# Changes to a minibinder for a YkgJ family cysteine cluster protein

The target is a YkgJ family cysteine cluster protein from Planctomycetota.

Target sequence: MAKPWWKDGLPFKCTQCGHCCRIEGYVWVNQKEIDALALQLELTPEDFESKFVRQVGRRKSLIEKLNHECIFWEDGCTVYESRPTQCKTFPFWNQNLESLEEWLEVVEECPGSGTGVVYSAKEIDELRQGRGETNKS

Starting binder: QSPAARRRLRARLNRQQLARKQRLIRKGRQTLRAKRAGASRRTVRRLRSEAFDLLMELVAHAKRAERQ

Backbone model:
């Protein structure tokens, strides 16, 4: 396989701007993520699911506000420490890394992209596979 | 180095990184505008190559700044 175009790494720093929380899309959650969120909010997993999760086909997603923002966006992420894997690994998703052009769109839309510390190709590879989180300072 | 000197160095490095990011964003927009305007494949490829060079400079700068 040819080396990825991001082989030398990419800089990122989360500024908690909330851009990814305010665009349309599903925030997929598994049971482990539901349990962690419920714990942070001092709810049982069953209560958390009834209030904040909906079934979408064979998968579960957090619900969203009528304006399509994440239900937990309130001038900041109210569950930042227990964010689902999808949120913890932003911006290093396969779709954002598909090409230079895709990543340049992220750089334009996200104030932290293109700044901060460099995530190595190995770190980015782990993140796009759903492991780790973008919390380097 | 004094704490004040370290703060000034870090501020300079951050300004340089932001400037490099801004140049990259402008090049990306230029590339997209050219593509939408129907520019030749050669022209778009050249602009994309220039954008990649700017990305590599941004990454190299960020790595140097981390070592400070």
């Amino acid at each position: 396989m040819a080396k990825p175009w991001w082989k030398d790494g990419l800089p990122f720093k989360c500024t908690q701007c909330g851009h990814c929380c305010r665009i349309e899309g599903y925030v997929w959650v598994n049971q482990k993520e539901i349990d962690a969120l419920a714990l942070q909010l001092e709810l049982t997993p069953e209560d958390f699911e009834s209030k904040f999760v909906r079934q979408v086909g064979r998968r579960k997603s957090l619900i969203e506000k009528l304006n399509h923002e994440c239900i937990f966006w309130e001038d900041g992420c109210t569950v930042y420490e227990s964010r689902p894997t999808q949120c913890k690994t932003f911006p290093f998703w396969n779709q954002n890394l598909e090409s230079l052009e895709e990543w340049l769109e992220v750089v334009e839309e996200c104030p932290g992209s293109g700044t901060g510390v460099v995530y190595s190709a190995k770190e980015i590879d782990e993140l796009r596979q759903g492991r780790g989180e973008t919390n380097k300072s | 180095q004094s704490p004040a000197a370290r703060r000034r160095l870090r501020a300079r490095l951050n300004r340089q990184q932001l400037a490099r990011k801004q140049r990259l964003i402008r090049k990306g927009r230029q590339t997209l505008r050219a593509k939408r305007a129907g520019a030749s494949r050669r022209t778009v490829r050249r602009l994309r190559s220039e954008a990649f060079d700017l990305l590599m400079e941004l990454v190299a700068h960020a790595k140097r700044a981390e070592r400070q």

All structures and outcomes here are computed predictions, untested by experiment.

## Gln17 to Asn and Phe52 to Val

Gln17, in the binder's first helix, rests against target Thr115, while Phe52, in its second, meets target Trp5 and Leu100. Placed in the starting design, these changes shift predicted binding unfavorably.

Asn17 hydrogen-bonds to the backbone of target Gly114, but Val52 only grazes target Leu100. Lost hydrophobic coverage is a plausible cost, though the two effects cannot be separated. The start remains the running best.

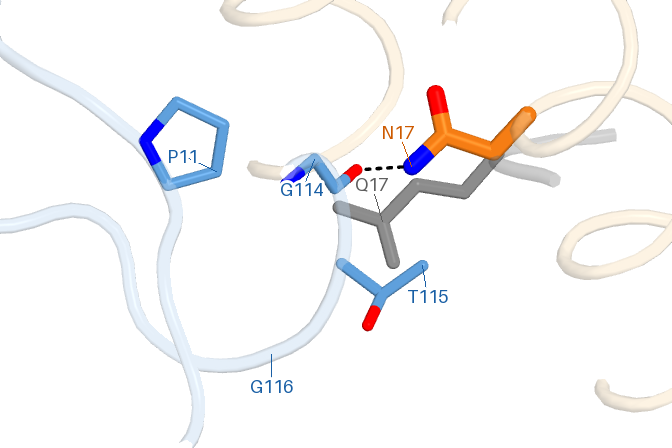
Gln17 to Asn, with the old side chain gray, the new one orange, and target Pro11, Gly114, Thr115 and Gly116 blue. The close-ups each come from a single predicted structure, whose polar contacts are dashed; the text follows the consensus of the predictions, so the two can differ.

## Arg48 to Met and Val59 to Glu

On the binder's second helix, Arg48 forms a salt bridge with target Glu101, and Val59 lies against target Gly9. Adding both changes should make modelled binding weaker, so neither is kept.

Met48 touches target Glu101 and Leu104 without a salt bridge. Glu59 sits against target Asp8, where the two negative charges may repel.

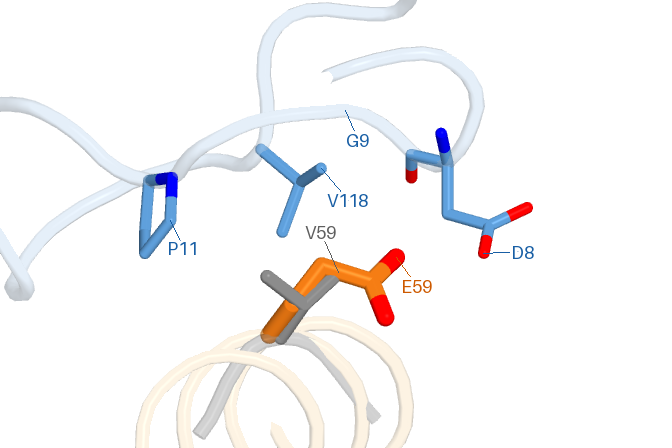
Val59 to Glu, with target Asp8, Gly9, Pro11 and Val118.

## Lys21 to Ile

Lys21, in the binder's first helix, touches target Val107 and Gly114 and hydrogen-bonds to the target backbone at Cys110, Pro111 and Ser113. The variant is predicted to lose affinity and is dropped.

Ile21 contacts target Gly114 and Thr115, but its side chain cannot donate hydrogen bonds. This loop probably favors lysine because its amino group can serve several backbone carbonyls at once.

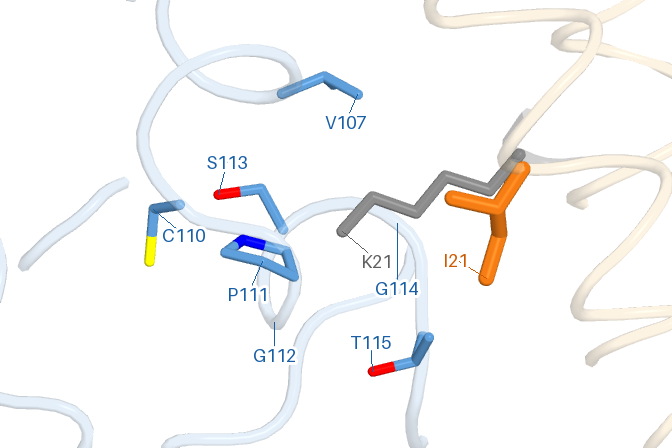
Lys21 to Ile, with target Val107 and the loop from Cys110 to Thr115.

## Glu66 to Gln

Near the binder's C-terminus, Glu66 lies against target Val117 and Val118 and hydrogen-bonds to the latter's backbone. With Gln here, predicted binding is maintained, and Glu66 stays.

Gln66 makes the same contacts, suggesting that shape and hydrogen bonding matter more here than charge.

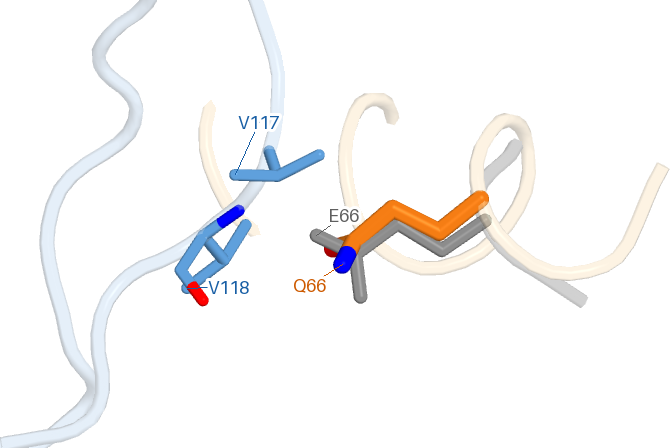
Glu66 to Gln, beside target Val117 and Val118.

## Lys63 to Asn

Lys63, in the binder's second helix, touches target Val118 and hydrogen-bonds to the backbone of target Asp8. Between this variant and the running best, the predicted better binder is the running best.

Asn63 loses the hydrogen bond and only brushes target Val117 and Val118. It is probably too short to span the gap.

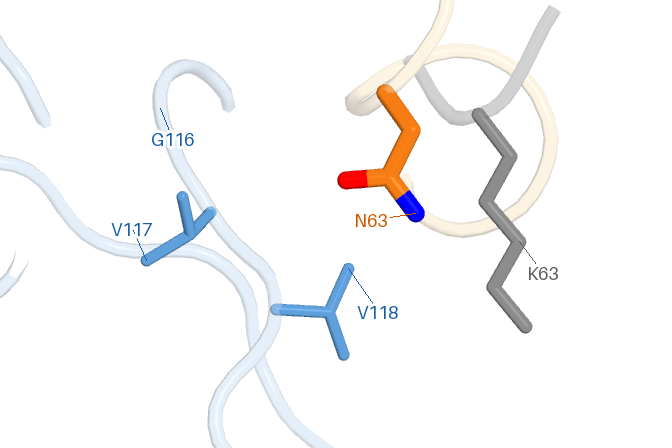
Lys63 to Asn near target Gly116, Val117 and Val118, with the old binder overlaid on the new pose.

## Val59 to Tyr

Binder Val59 sits against target Gly9. Tyr, when placed in the running best, shifts predicted binding very unfavorably and is discarded.

Tyr59 meets target Val118 instead, and more distant contacts rearrange, with binder Leu55 losing target Trp5. The ring may be too bulky for a site so close to the target backbone.

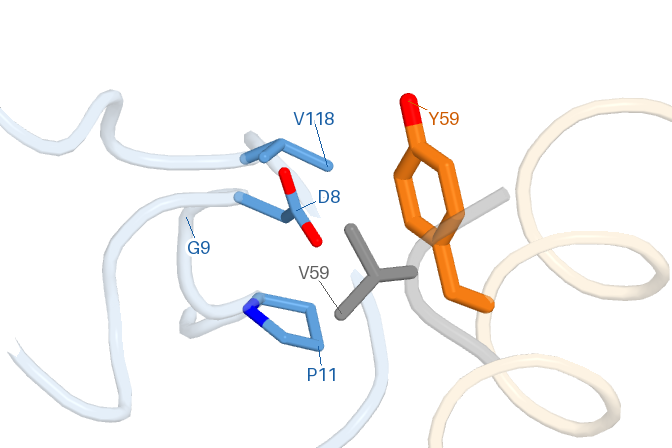
Val59 to Tyr, with target Asp8, Gly9, Pro11 and Val118.

## Gln16 to Glu and Arg48 to Gly

Gln16, in the binder's first helix, has no lasting target contact, whereas Arg48 pairs with target Glu101. Adding these changes should make modelled binding tighter, and both enter the running best.

Glu16 also stays clear of the target, and Gly48 only skims target Leu100. Binder Ala51 now meets target Leu104 and binder Leu24 meets target Val107, while some other contacts disappear. Removing arginine may let the helices settle differently, or Glu16 may stabilize a positively charged helix. Neither change can be credited alone.

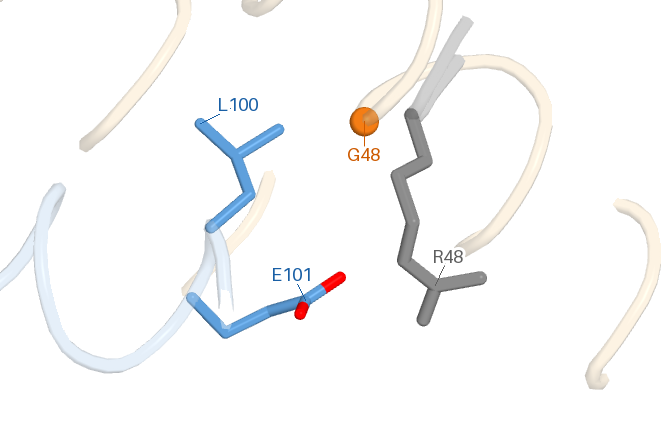
Arg48 to Gly, near target Leu100 and Glu101.

## Gly28 to Phe

Gly28, in the binder's first helix, scarcely reaches target Leu104. The variant is expected to keep the affinity of the running best and is not adopted.

Phe28 covers target Glu101, Leu104 and Glu105, but binder Leu24, Arg29 and Ala51 lose contacts with that same target helix. The gains and losses may cancel.

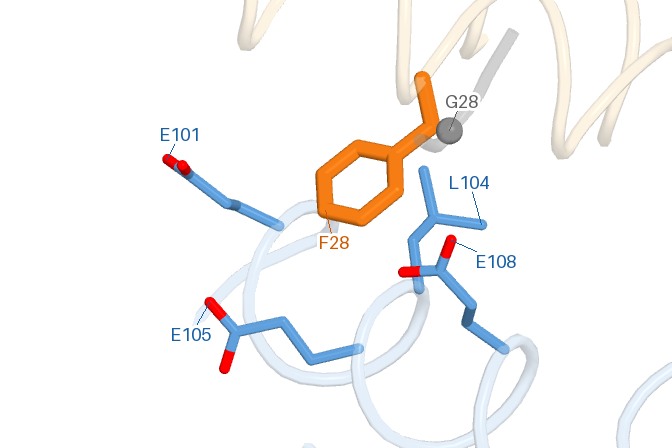
Gly28 to Phe, with target Glu101, Leu104, Glu105 and Glu108.

## Leu55 to Lys and Leu58 to Tyr

In the binder's second helix, Leu55 rests on target Leu10 and Leu58 on target Gly114. With both changes applied, predicted binding is greatly reduced, so the leucines stay.

The variant cannot be placed reliably on the target, leaving its contacts unknown. Burying a charge, crowding the loop with a ring, or both could be responsible.

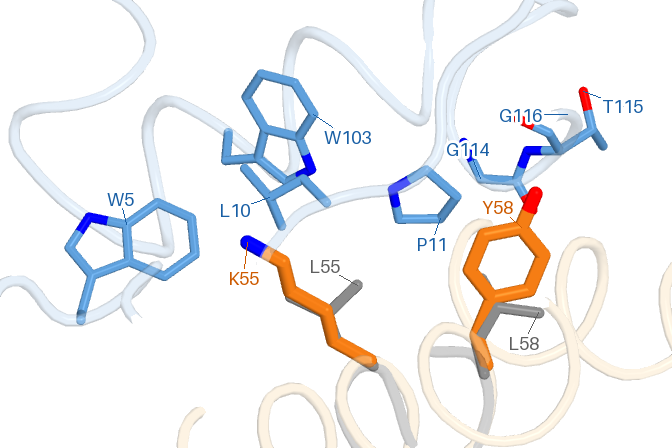
Leu55 to Lys and Leu58 to Tyr, overlaid on the earlier pose near target Trp5, Leu10, Pro11 and Gly114.

## Leu58 to Phe and Ala62 to Leu

Binder Leu58 contacts target Gly114, and Ala62, a turn along, lightly touches target Gly116 and Val118. Of the two designs, the running best is predicted to bind better, and it stands.

Both larger residues reach target Pro11, but binder Lys21 loses its hydrogen bond to target Ser113, and binder Arg29 its salt bridge to target Glu108. The added bulk may displace useful polar contacts.

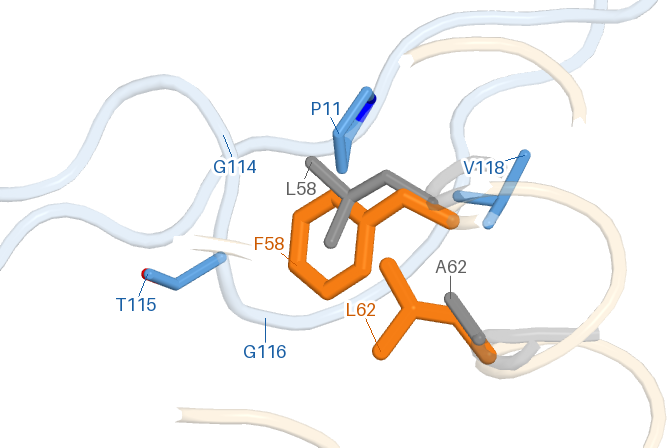
Leu58 to Phe and Ala62 to Leu, with target Pro11, Gly114, Thr115, Gly116 and Val118.

## Leu32 to Lys

Leu32, in the binder's first helix, lies across target Glu101, Leu104 and Glu105. Placing Lys here leaves predicted binding about where it was, and Leu32 is retained.

Lys32 forms a salt bridge with target Glu108, which may compensate for the lost packing.

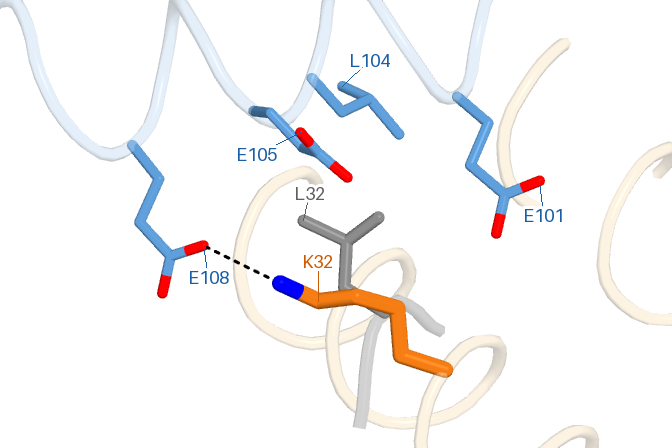
Leu32 to Lys, with target Glu101, Leu104, Glu105 and Glu108.

## Ile25 to Val

Ile25, in the binder's first helix, makes only glancing contact with target Val107. Adding this change should make computed binding tighter, and Val25 joins the running best.

Val25 touches the same residue just as lightly, while binder Gln17 gains a hydrogen bond to the backbone of target Gly116. A smaller side chain may improve the helix's seating, though the local contacts do not explain the gain.

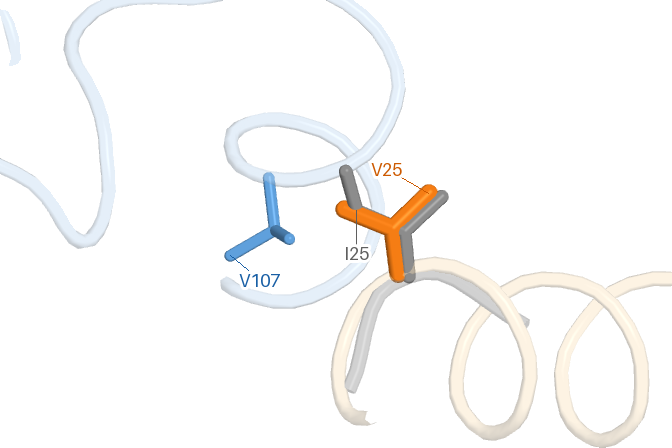
Ile25 to Val, beside target Val107.

## Ala19 to Arg

Ala19, in the binder's first helix, makes no persistent target contact. The variant is predicted to keep the affinity of the running best and is not carried forward.

Arg19 finds no partner either, so its charge probably just faces solvent.

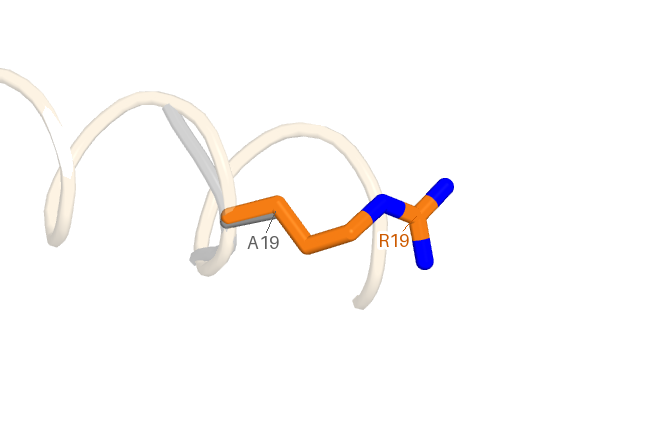
Ala19 to Arg, with no target residue near enough to draw.

## Gln17 to Tyr

Binder Gln17 now touches target Thr115 and hydrogen-bonds to the target backbone at Gly114 and Gly116. With Tyr here, predicted binding is sharply reduced, so Gln17 stays.

Tyr17 reaches target Pro11 and keeps the Gly116 bond, but loses the one to Gly114. Binder Asn14 gains contacts, while binder Lys21 loses its hold on target Ser113 and Gly114. The ring probably disturbs a polar network worth more than the added contacts.

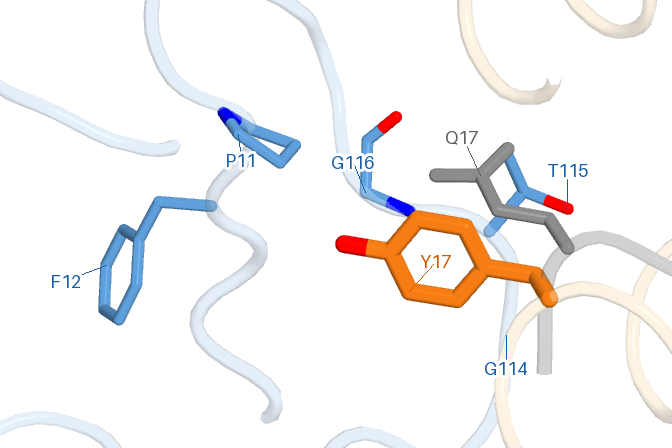
Gln17 to Tyr, with target Pro11, Phe12, Gly114, Thr115 and Gly116.

## Ala4 to Arg and Leu32 to His

Ala4, near the binder's N-terminus, has no stable target contact, while Leu32 rests on target Leu104 and Glu105. Of the two designs, the predicted better binder is the running best, so neither change is kept.

Neither new residue engages the target steadily, and binder Thr31 also loses target Leu104. Lost packing there is a likely cost, although Arg4 may contribute.

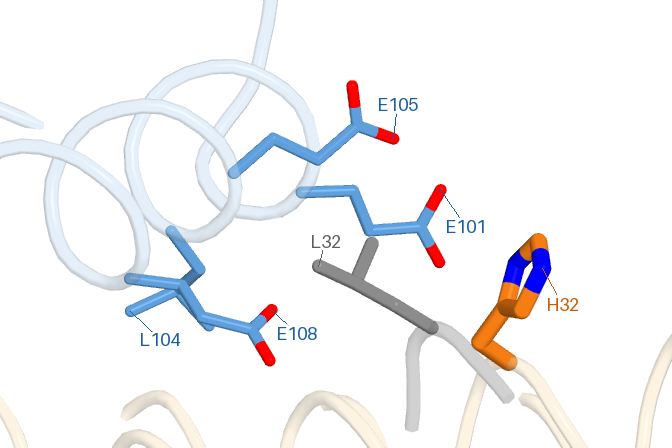
Leu32 to His, with target Glu101, Leu104, Glu105 and Glu108.

## Val25 to Ile and Lys63 to Arg

Binder Val25 grazes target Val107, and binder Lys63 links target Val118 with the backbone of target Asp8. Placed in the running best, these changes shift predicted binding very unfavorably and are dropped.

Both new residues keep those contacts, but binder Gln17 loses its hydrogen bond to target Gly114. Restoring Ile25 undoes an earlier gain and probably accounts for some of the loss. The contacts do not explain its full size.

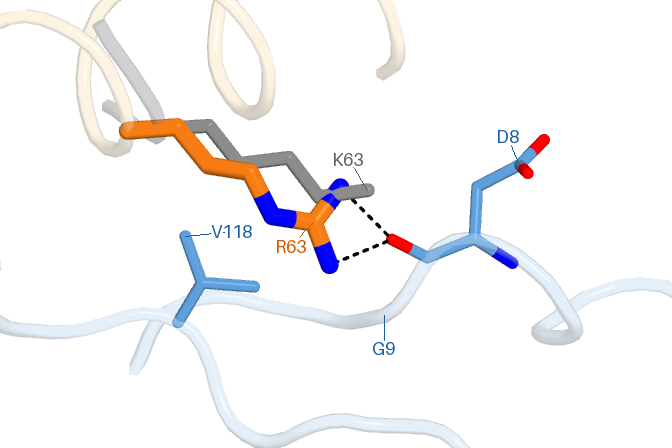
Lys63 to Arg, with target Asp8, Gly9 and Val118.

## The overall best and what the target favors

The best design carries Gln16 to Glu, Ile25 to Val and Arg48 to Gly, and is predicted to bind far better than the start.

Final binder: QSPAARRRLRARLNREQLARKQRLVRKGRQTLRAKRAGASRRTVRRLGSEAFDLLMELVAHAKRAERQ

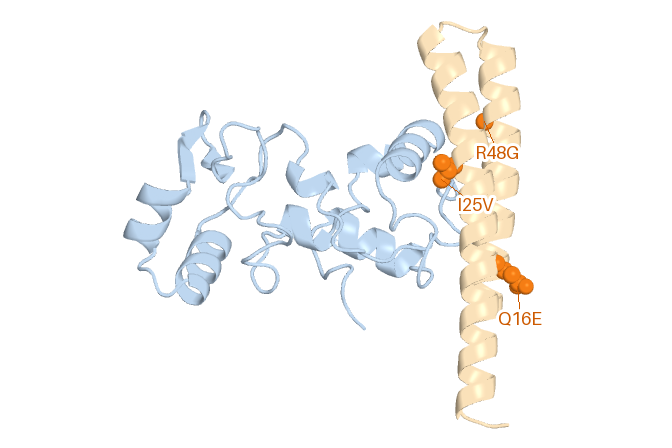
The final complex, with the target pale blue, the binder pale orange and the changed side chains as orange spheres.

The predictions favor polar binder side chains long enough to reach the backbone of the target's loops: Gln17, Lys21, Lys63, and Glu or Gln at position 66. They also favor moderately sized nonpolar residues along the binder's second helix, namely Leu55, Leu58 and Val59, with Phe52 against target Leu100. The evidence for positions 52, 55 and 58 comes only from paired changes.

Facing the target helix, the binder does better with Val than Ile at position 25, and about equally well with Leu or Lys at 32. Gly48 is favored together with Glu16. The clearest things to avoid are tyrosine at binder position 17 or 59, replacements that remove the hydrogen bonds of Lys21 or Lys63, and Lys55 combined with Tyr58. Ile25 combined with Arg63 is also strongly disfavored, even though both keep their local contacts.